# Nanobody recognition of WDR55

The target is WD repeat-containing protein 55 (WDR55) of Arabidopsis thaliana.

Target sequence: MEIDLGANAFGIDFHPSTNLVAAGLIDGHLHLYRYDSDSSLVRERKVRAHKESCRAVRFIDDGQRIVTASADCSILATDVETGAQVAHLENAHEDAVNTLINVTETTIASGDDKGCVKIWDTRQRSCSHEFNAHEDYISGMTFASDSMKLVVTSGDGTLSVCNLRTSKVQSQSEFSEDELLSVVIMKNGRKVICGTQNGTLLLYSWGFFKDCSDRFVDLAPNSVDALLKLDEDRLITGCDNGIISLVGILPNRIIQPIGSHDYPIEDLALSHDKKFLGSTAHDSMLKLWNLEEILEGSNVNSGNASGAAEDSDSDNDGMDLDNDPSKSSKGSKRKTKSKANTLNATNNFFADL

Starting nanobody (VHH): DVQLVESGGGLVQPGGSLRLSCAASGFTFSRYYVGWFRQAPGKEREFIGAISYSGGSTYYAVSEKGRFTISRDNSKNTLYLQMNSLRPEDTAVYYCAAQKRFFSGYTYEYDYWGQGTLVTVSS

This is the structural model for those sequences.
């Protein structure tokens, strides 16, 4: 099911308990849509949230409020039921704000165009931490709740790990020779996966962030602007060729297509019940994909025979957690040419907590 | 200094062809989306199309009718617009532009702009 938003969309987020989806638009508006299983998308609310593009949206307070971030350097909180402004941080950043994620029940993280990351207490409406590890725009963030560490990617070609307990940047990768655009944590916290501008996925082992341990190069040479964790073995990619794919990690493979837009994918999210994947793109479209139907067909055909239904080169290298210091084991790539062959949409928020 | 310099504009008869070039310097060309806009007298600047970093994907405005082809050569830091079957309505100043993130028709989101080259289509 799909709807024309009337302008290009950026961020998308689903309400944590009801059939409501929010989108931030390039004209600064926030839209709320109600959906049902019968492919109905109805605009419930339109809010003039910002003066410039509304680049990120996130539900907070169990879906009672929406936080938005904008190119106008502000962060706004809006009441879902009334549409009224609850809080406005007019100068939240010195530069355009590109990205938001939930960190805990009461904290969110924001990243801007010049590499600044801030952590906000949503009840007190105050900045509790600031990290300045990057020299270019913040492109993606994900949170490891067990260790209280924020993993941040940037257009400067590096990822950083910000420790919220110590308020320090704990580590930063070497320059990857390409911009990092998206990030997820997988394999029960053991791997960090980054999407790049050239279409490669970089796999980092947790705790060994100086250089990646593996690369997945079977995607088309198109930027991977969005990553979404499905489960510990599978993720969803959104690329600038408009293609949305289900991808397996260790073994690395493209499992199947999910859908497409005519223009670059901007953001991906899953519904609260995990039945729908939402996608936004630069075609002014919001699309909802029925994952249960799409993946149910896949499970019937290949779920129990993955090694036999695909080439028998699927090697499960998920145990590459060895503590090899530096470079001795990193020159070896296994099965990176194989298509690889996972579910859980709330991972941007609650999976990391 | 960042520069985008268009060339190849001029006078052409209806039904003719013209190839515009845009030479880039002062930034890492291969890390940007690059594209073409045009502005006819008295009208707003109109998106024509853009091309991905490697040239693997091209994006054309919905109104584009397939007469124009965008290409890039990253080894020469150059963007091209091939225009065929030109009409008097194609008379405009043609601009190249570059951006890190793709924002198709939204001019204020582009990082760098060229000065423009005039194309005149008349008999």
């Amino acid at each position: 099911m799909e709807i024309d938003l009337g302008a290009n969309a950026f961020g998308i987020d689903f309400h944590p308990s009801t059939n409501l989806v929010a989108a931030g638009l390039i004209d600064g508006h926030l839209h709320l849509y109600r959906y049902d299983s019968d492919s109905s998308l109805v605009r419930e609310r339109k809010v003039r949230a910002h003066k410039e593009s509304c680049r990120a949206v996130r539900f907070i307070d169990d879906g009672q409020r929406i936080v938005t971030a904008s190119a106008d350097c502000s962060i706004l909180a809006t009441d879902v039921e009334t549409g009224a402004q609850v809080a406005h941080l007019e100068n939240a950043h010195e530069d355009a704000v590109n990205t938001l994620i939930n960190v805990t029940e009461t904290t969110i993280a924001s990243g801007d165009d010049k590499g600044c990351v801030k952590i906000w207490d949503t009840r007190q409406r105050s900045c509790s931490h600031e990290f300045n590890a990057h020299e270019d725009y913040i492109s993606g963030m994900t949170f490891a709740s067990d260790s209280m560490k924020l993993v941040v990617t940037s257009g400067d070609g590096t990822l950083s790990v910000c420790n919220l307990r110590t308020s320090k940047v704990q580590s930063q990768s070497e320059f990857s020779e390409d911009e990092l655009l998206s990030v997820v944590i997988m394999k029960n916290g053991r791997k960090v996966i980054c999407g790049t501008q050239n279409g490669t996925l970089l796999l980092y082992s947790w705790g060994f962030f100086k250089d990646c341990s593996d690369r997945f190069v079977d995607l088309a040479p198109n930027s991977v602007d969005a990553l979404l964790k499905l489960d510990e073995d599978r993720l969803i990619t959104g690329c600038d060729n408009g293609i949305i794919s289900l991808v397996g990690i260790l073994p690395n493979r493209i499992i199947q297509p999910i859908g497409s837009h005519d223009y670059p994918i901007e953001d991906l999210a899953l519904s609260h019940d995990k039945k729908f994947l939402g996608s936004t793109a630069h075609d002014s479209m919001l699309k909802l994909w029925n994952l249960e139907e799409i993946l149910e067909g896949s499970n019937v055909n290949s779920g129990n025979a993955s090694g036999a239904a695909e080439d028998s080169d699927s090697d499960n290298d998920g145990m590459d957690l060895d503590n090899d210091p530096s470079k001795s084991s990193k020159g070896s790539k296994r099965k990176t040419k194989s298509k690889a062959n996972t579910l859980n949409a709330t991972n941007n928020f609650f999976a990391d907590l | 200094d960042v520069q985008l310099v268009e060339s190849g504009g001029g006078l052409v008869q209806p039904g003719g062809s013209l190839r515009l070039s845009c030479a880039a310097s002062g930034f890492t060309f291969s890390r940007y989306y690059v594209g073409w806009f045009r502005q006819a007298p008295g009208k707003e600047r109109e998106f024509i199309g853009a091309i991905s970093y490697s040239g693997g994907s091209t994006y054309y405005a919905v109104s584009e009718k397939g007469r124009f082809t965008i290409s890039r050569d990253n080894s020469k830091n150059t963007l091209y617009l091939q225009m065929n079957s030109l009409r008097p309505e194609d008379t405009a100043v043609y601009y190249c532009a570059a951006q890190k993130r793709f924002f198709s028709g939204y001019t204020y989101e582009y990082d760098y702009w060229g000065q423009g080259t005039l194309v005149t289509v008349s008999s």

The site combines an acidic region (target Asp136, Glu179 and Asp240), polar loops (target Gln197 and Pro221 to Ser223) and a largely nonpolar patch (target Phe10, Ile26, Tyr263, Pro264 and His282). The nanobody approaches with its loops CDR1, CDR2 and CDR3.

All structures and binding changes here are computed, and none has been checked by measurement. Each step mutates the parent, the best design so far. Numbering is sequential along each chain, without an antibody scheme, and residues are the binder's unless marked as the target's.

## Step 1

In CDR3, phenylalanine 102 goes to tyrosine and serine 104 to leucine. Phe102 lies against target Tyr263, Pro264 and His282, while Ser104 hydrogen-bonds to target Asn8.

Computed binding goes down sharply, and the parent stays. No reliable pose emerges, so crowding by the larger side chains is only a guess.

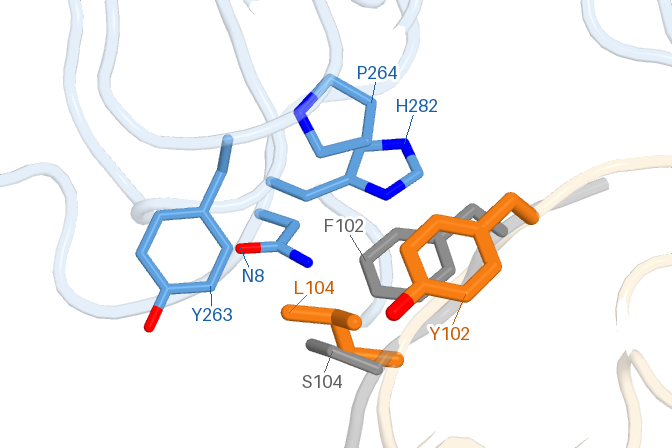
Phenylalanine 102 to tyrosine and serine 104 to leucine (old side chains gray, new orange), with target Asn8, Tyr263 and His282 (blue). Throughout, dashed lines are the polar contacts of just the one model drawn; only those that persist from model to model count as bonds in the text.

## Step 2

Tyrosine 33 to arginine, in CDR1, accompanies phenylalanine 102 to tyrosine. Tyr33 hydrogen-bonds to target Ser223 and Asp240.

The predicted effect is strongly negative, and both are dropped. Arginine might seem suited to a nearby aspartate, but the pose is too uncertain to interpret.

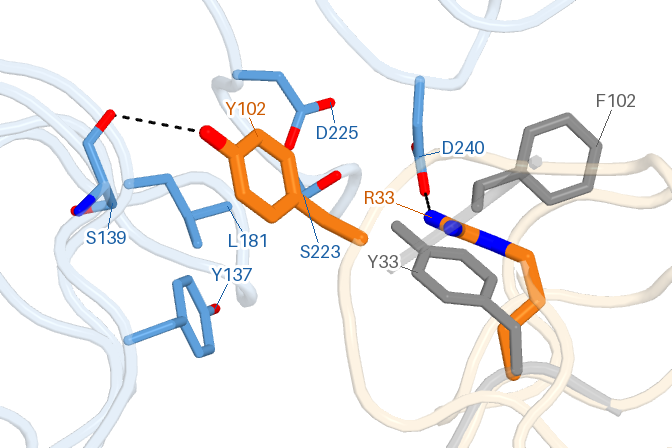
Tyrosine 33 to arginine and phenylalanine 102 to tyrosine, the old binder overlaid on the new pose, with target Ser223 and Asp240.

## Step 3

The mutation is arginine 31 to lysine, in CDR1, where the backbone hydrogen-bonds to target Gln197.

Computed binding is essentially unchanged, so Arg31 stays. Lysine keeps that bond and adds one to the backbone of target Glu177, but the pose shifts, and hydrogen bonds lost from Tyr33, Ser57 and Tyr60 may cancel the gain.

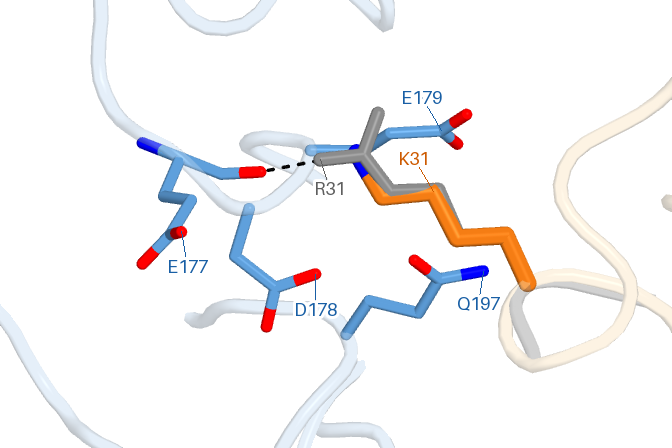
Arginine 31 to lysine, with target Glu177 and Gln197.

## Step 4

Glutamine 99 to glycine is paired with phenylalanine 102 to tyrosine. Gln99, in CDR3, has no lasting target contact.

The predicted effect is negative, with no dependable pose, and neither is kept. Glycine may loosen the loop, though its role is not isolated.

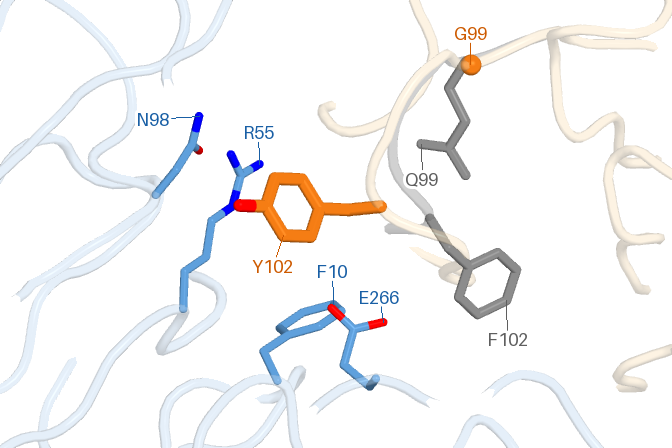
Glutamine 99 to glycine and phenylalanine 102 to tyrosine, the old binder overlaid on the new pose, with target Phe10 and Arg55.

## Step 5

Tyrosine 53 to arginine, in CDR2, joins phenylalanine 102 to tyrosine. Tyr53 hydrogen-bonds to target Gln197 and rests on target Ser223.

Computed binding goes down, and the parent stands. The model settles on no placement that could explain why.

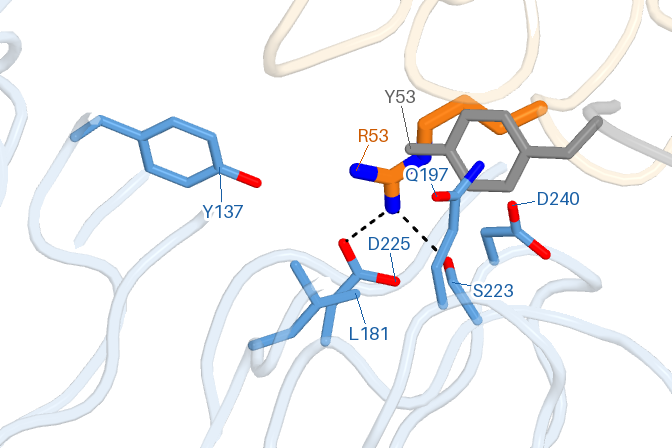
Tyrosine 53 to arginine, with target Gln197, Asp225 and Asp240.

## Step 6

This step combines tyrosine 53 to arginine, lysine 100 to arginine and phenylalanine 102 to tyrosine. Lys100, in CDR3, forms salt bridges with target Asp136 and Glu179.

Computed binding goes up, and all three enter the parent. In a shifted pose, Arg53 pairs with target Asp225 and Asp240, Arg100 keeps the lysine's bridges, and Tyr102 meets target Phe10 and His282.

Only Arg100 separates this design from step 5, so it makes the difference in this background. Its broad guanidinium group may hold the carboxylates more steadily, although its salt-bridge partners are the same.

## Step 7

The mutations are glycine 35 to serine (CDR1), serine 54 to threonine (CDR2), and serine 104 to isoleucine and threonine 107 to proline (CDR3). Ser54 hydrogen-bonds to the backbone of target Pro221, Ser104 now only grazes target Phe350, and the others lack steady contacts.

The predicted effect is strongly positive, and all four are carried forward. Ile104 nestles against target Tyr263, Pro264 and His282, with a backbone hydrogen bond to that histidine. Thr54 keeps the serine's bond and also touches target Asn198. As the pose shifts, Tyr102 bonds to target Asp113 and Phe103 moves toward target Asn8.

Covering the target's rings with a hydrophobic side chain is a plausible cause, but Ser35 and Pro107, still without contacts, could help by shaping the loops.

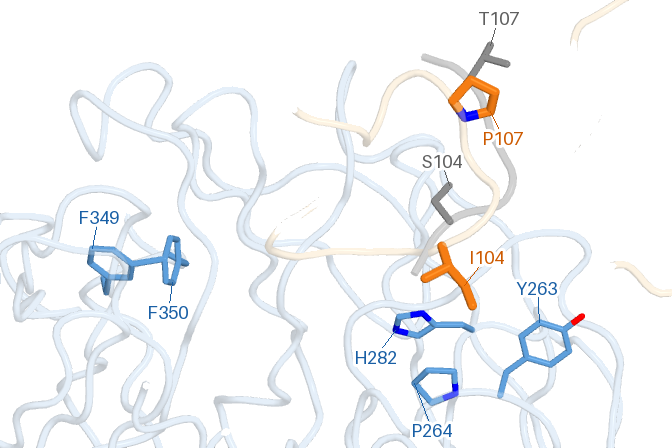
Serine 104 to isoleucine and threonine 107 to proline, with target Tyr263, Pro264 and His282.

## Step 8

Arginine 31 goes to lysine, tyrosine 102 to tryptophan and tyrosine 108 to serine. Arg31 touches target Glu179 and Gln197, Tyr102 hydrogen-bonds to target Arg55 and Asp113, and Tyr108, in CDR3, covers target Ile26.

Computed binding goes down steeply, and none is kept. Trp102 moves to target Pro264 and His282, Ser108 hardly reaches target Ile26, and Tyr33 loses target Asp240. Removing the hydroxyl at 102 may release a polar anchor.

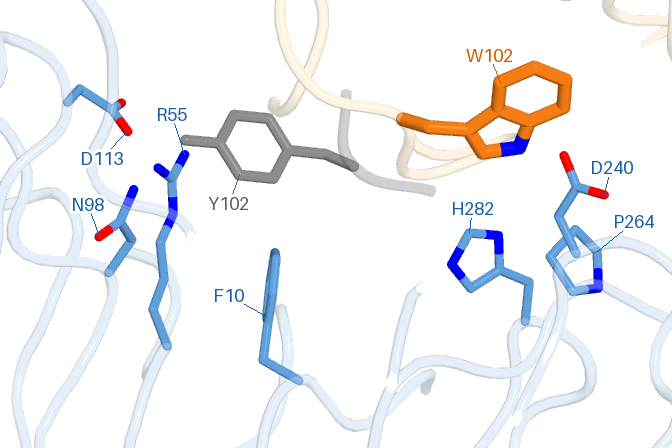
Tyrosine 102 to tryptophan, with target Arg55, Asp113, Pro264 and His282.

## Step 9

Arginine 101 to tyrosine comes with tyrosine 108 to serine. Arg101, in CDR3, bridges to target Asp113 and lies on target Tyr137.

The predicted effect is large and negative, so the parent remains. Tyr101 still touches target Tyr137 and reaches target Lys333 and Arg334, but both it and Tyr102 lack a bond to target Asp113. The lost charge may matter, as may the lost ring at 108.

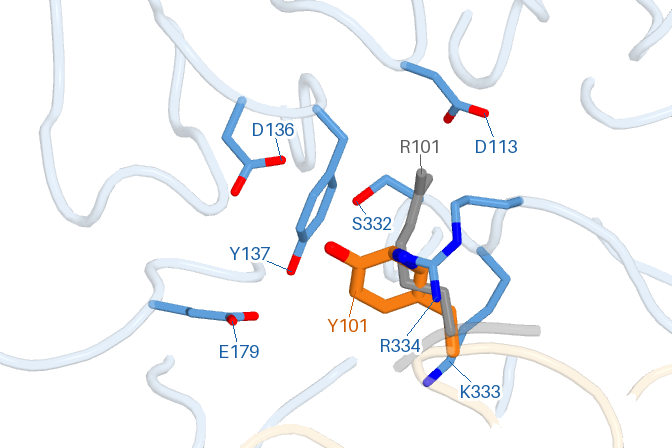
Arginine 101 to tyrosine, with target Asp113, Tyr137 and Arg334.

## Step 10

Glycine 105 to serine alters a CDR3 residue with no persistent target contact.

Computed binding goes down, and glycine stays. Ser105 touches target Tyr263, but the pose shifts and Tyr102 loses its bonds to target Arg55 and Asp113. Glycine probably permits a loop shape that positions its neighbours.

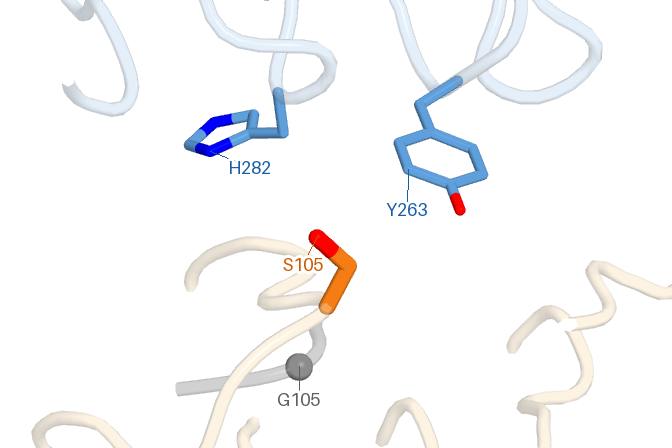
Glycine 105 to serine, with target Tyr263 and His282.

## Step 11

Tyrosine 33 goes to tryptophan, arginine 101 to methionine, isoleucine 104 to valine and tyrosine 106 to threonine. The old residues' target partners include Asp240, Asp113, His282 and Ile26, respectively.

The predicted effect is strongly negative, and the set is discarded. Without a trustworthy pose, the loss of a charge cannot be separated from the loss of nonpolar bulk in CDR3.

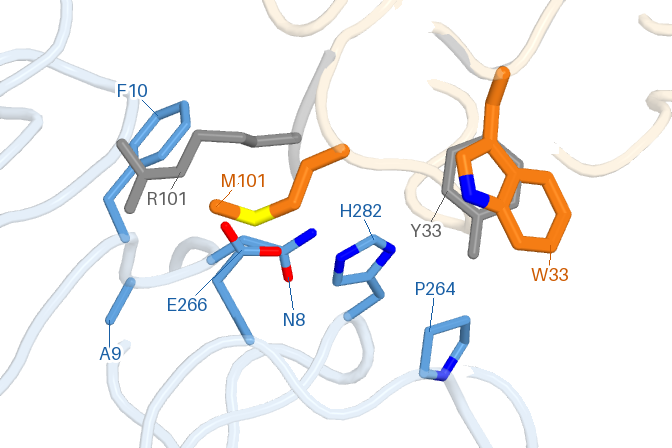
Arginine 101 to methionine and tyrosine 33 to tryptophan, the old binder overlaid on the new pose, with target Phe10, Pro264 and His282.

## Step 12

The mutations are arginine 31 to lysine, tyrosine 33 to tryptophan, valine 62 to aspartate, tyrosine 108 to aspartate and glutamate 109 to tyrosine. Arg31 contacts target Gln197, Tyr33 hydrogen-bonds to target Asp240, framework Val62 brushes target Tyr263, and CDR3 residues 108 and 109 touch target Ile26.

Computed binding goes up slightly, making this the parent. Trp33 covers target Asp240 and Pro264 without the hydrogen bond, Lys31 bonds to the backbone of target Glu177, and neither aspartate holds a contact. Tyr109 spans target Phe10 and Ile26, perhaps replacing the ring removed at 108.

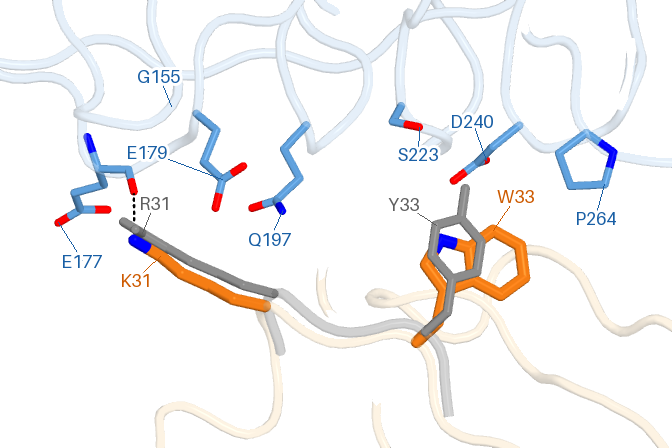
Arginine 31 to lysine and tyrosine 33 to tryptophan, with target Glu177, Asp240 and Pro264.

## Step 13

Serine 30 goes to asparagine (CDR1), glycine 56 to aspartate (CDR2) and aspartate 108 to serine. Only Gly56 has even a faint contact, at target Pro221 and Asn222.

The predicted effect is about neutral, and the parent is retained. Asp56 leans on both residues and makes a backbone bond to target Leu343, while Ile104 leaves target Pro264, possibly an even trade.

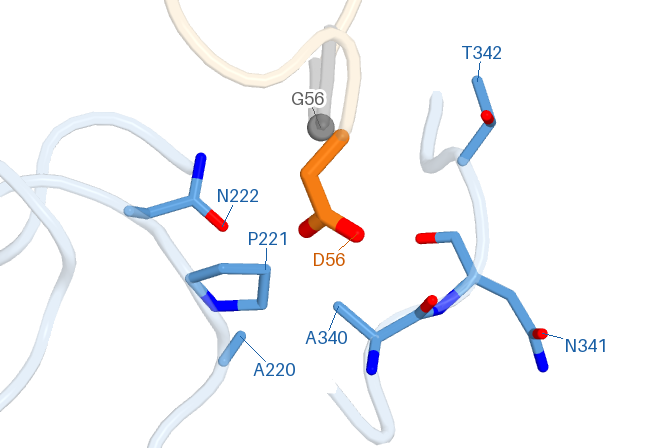
Glycine 56 to aspartate, with target Pro221, Asn222 and Ala340.

## Step 14

Tyrosine 59 goes to valine, arginine 100 to asparagine and isoleucine 104 to methionine. Tyr59, in CDR2, bonds to the backbone of target Asp240 and Asn241. Arg100 bridges target Asp136 and Glu179, and Ile104 sits on the nonpolar patch.

Computed binding goes far down, leaving the parent in place. No credible pose results, plausibly because valine and asparagine cannot reproduce those hydrogen bonds and salt bridges.

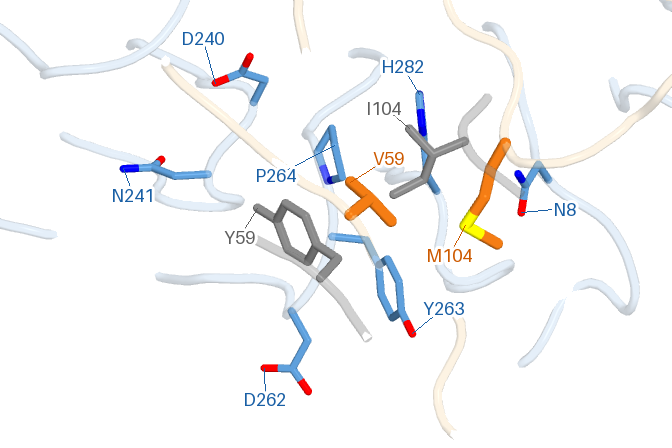
Tyrosine 59 to valine and isoleucine 104 to methionine, with target Asp240, Tyr263 and His282.

## Step 15

Aspartate 108 to glutamate lengthens a side chain that has no regular target partner.

Computed binding holds level, and Asp108 stays. Glutamate finds no partner either, suggesting that this position now faces solvent.

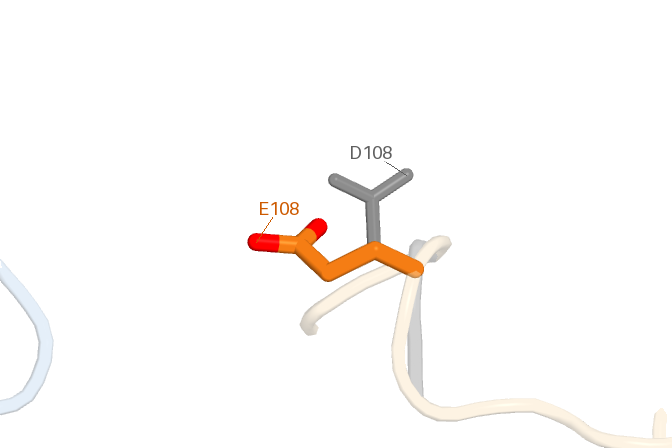
Aspartate 108 to glutamate, with no target residue near enough to draw.

## Step 16

Two framework mutations, aspartate 62 to valine and lysine 65 to glutamate, accompany aspartate 108 to serine. None of the old residues steadily touches the target.

The predicted effect is negligible, and the parent is unchanged. The replacements also stay off the interface, which probably explains the tolerance.

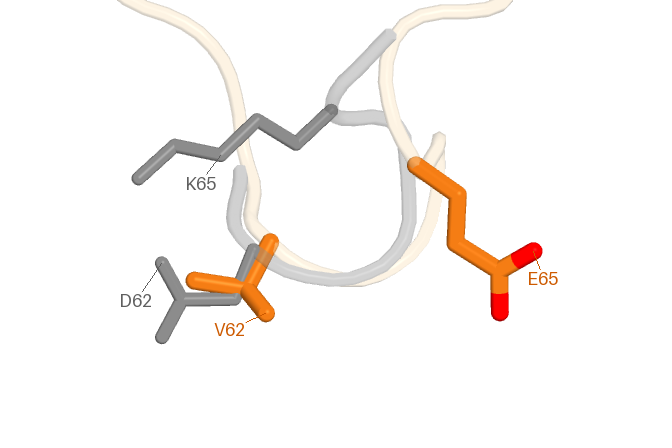
Aspartate 62 to valine and lysine 65 to glutamate, with no target residue near enough to draw.

## Step 17

Serine 57 goes to tyrosine, arginine 101 to leucine and tyrosine 102 to isoleucine. Ser57, in CDR2, hydrogen-bonds to target Asn222, and the other two engage target Asp113.

Computed binding goes down heavily, and all are dropped. The pose is unresolved, but aliphatic side chains cannot bond to the aspartate, and tyrosine may be too bulky at 57.

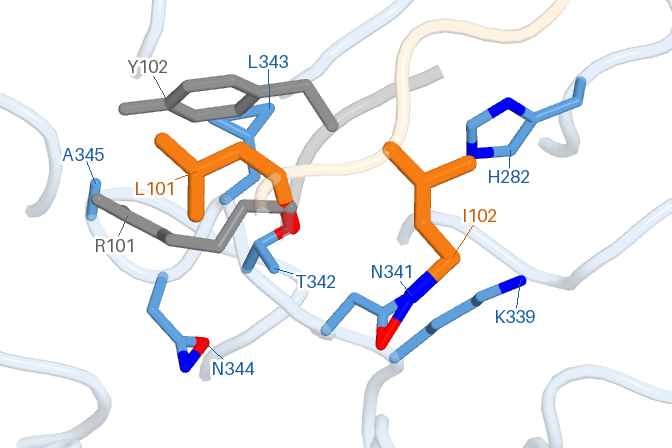
Arginine 101 to leucine and tyrosine 102 to isoleucine, with target His282, Asn341 and Leu343.

## Step 18

Serine 30 to asparagine and aspartate 108 to serine are combined with tyrosine 109 to phenylalanine. Of the old residues, only Tyr109 has steady contacts, with target Phe10 and Ile26.

The predicted effect is slightly positive, and all three are adopted. The Asn30 backbone bonds to target Gln197, Phe109 keeps target Ile26, and Ser108 remains free. The mutations at 30 and 108 belong to the neutral set of step 13, which hints at Phe109 without isolating it.

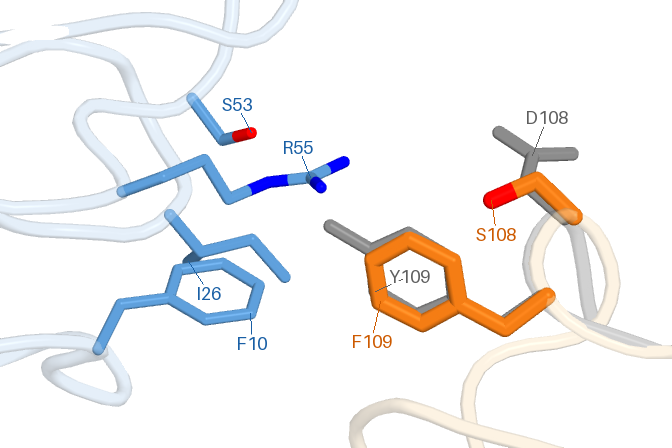
Tyrosine 109 to phenylalanine and aspartate 108 to serine, with target Phe10 and Ile26.

## Step 19

Isoleucine 104 goes to valine and phenylalanine 109 to tyrosine. Ile104 rests on target Tyr263 and His282, and Phe109 on target Ile26.

The predicted effect is strongly negative, and neither is kept. Val104 leaves the isoleucine's partners for target Ile26, and Tyr102 loses its bond to target Arg55. Since Tyr109 is tolerated in step 12, the shorter valine is the likelier cause.

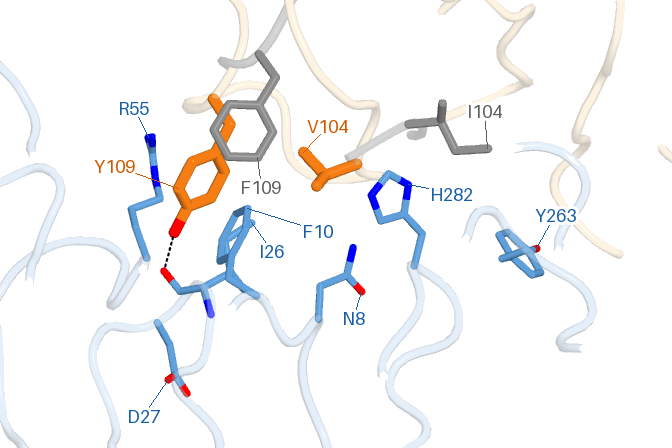
Isoleucine 104 to valine and phenylalanine 109 to tyrosine, with target Ile26, Tyr263 and His282.

## The resulting design

The best design is that of step 18, whose predicted binding is far better than the start's, with a confidently modelled interface. It accumulates steps 6, 7, 12 and 18.

Final sequence: DVQLVESGGGLVQPGGSLRLSCAASGFTFNKYWVSWFRQAPGKEREFIGAISRTGGSTYYADSEKGRFTISRDNSKNTLYLQMNSLRPEDTAVYYCAAQRRYFIGYPSFYDYWGQGTLVTVSS

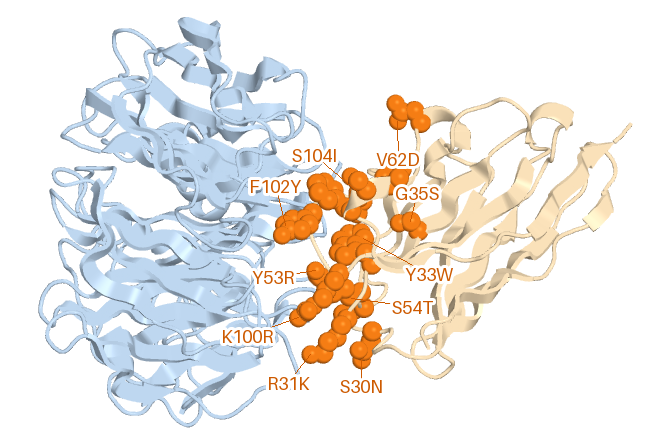
The final complex, with the target pale blue, the binder pale orange and side chains that differ from the start as orange spheres.

## What this target wants from a binder

The predictions favor arginines facing the acidic surface: Arg53 at target Asp240, Arg100 at target Asp136 and Glu179, and Arg101 at target Asp113. For the nonpolar patch they favor isoleucine at 104, against target Tyr263 and His282, and aromatic rings at 103, 106 and 109, around target Ile26. Another ring, at 33, covers target Pro264.

Hydroxyl-bearing residues complete the modelled interface. Tyr102 links target Arg55 and Asp113, while Thr54, Ser57 and Tyr59 hold the loops around target Asn222 and Asp240. Context matters, since Tyr102 appears in improved designs only alongside Arg53 and Arg100.

Positions 62 and 65 appear tolerant, as does 108 once 109 is aromatic. The predictions disfavor serine in place of Gly105. On the less direct evidence of combined mutations, they also disfavor removing the charge at 100 or 101, replacing Tyr59 or Tyr102, and shortening Ile104.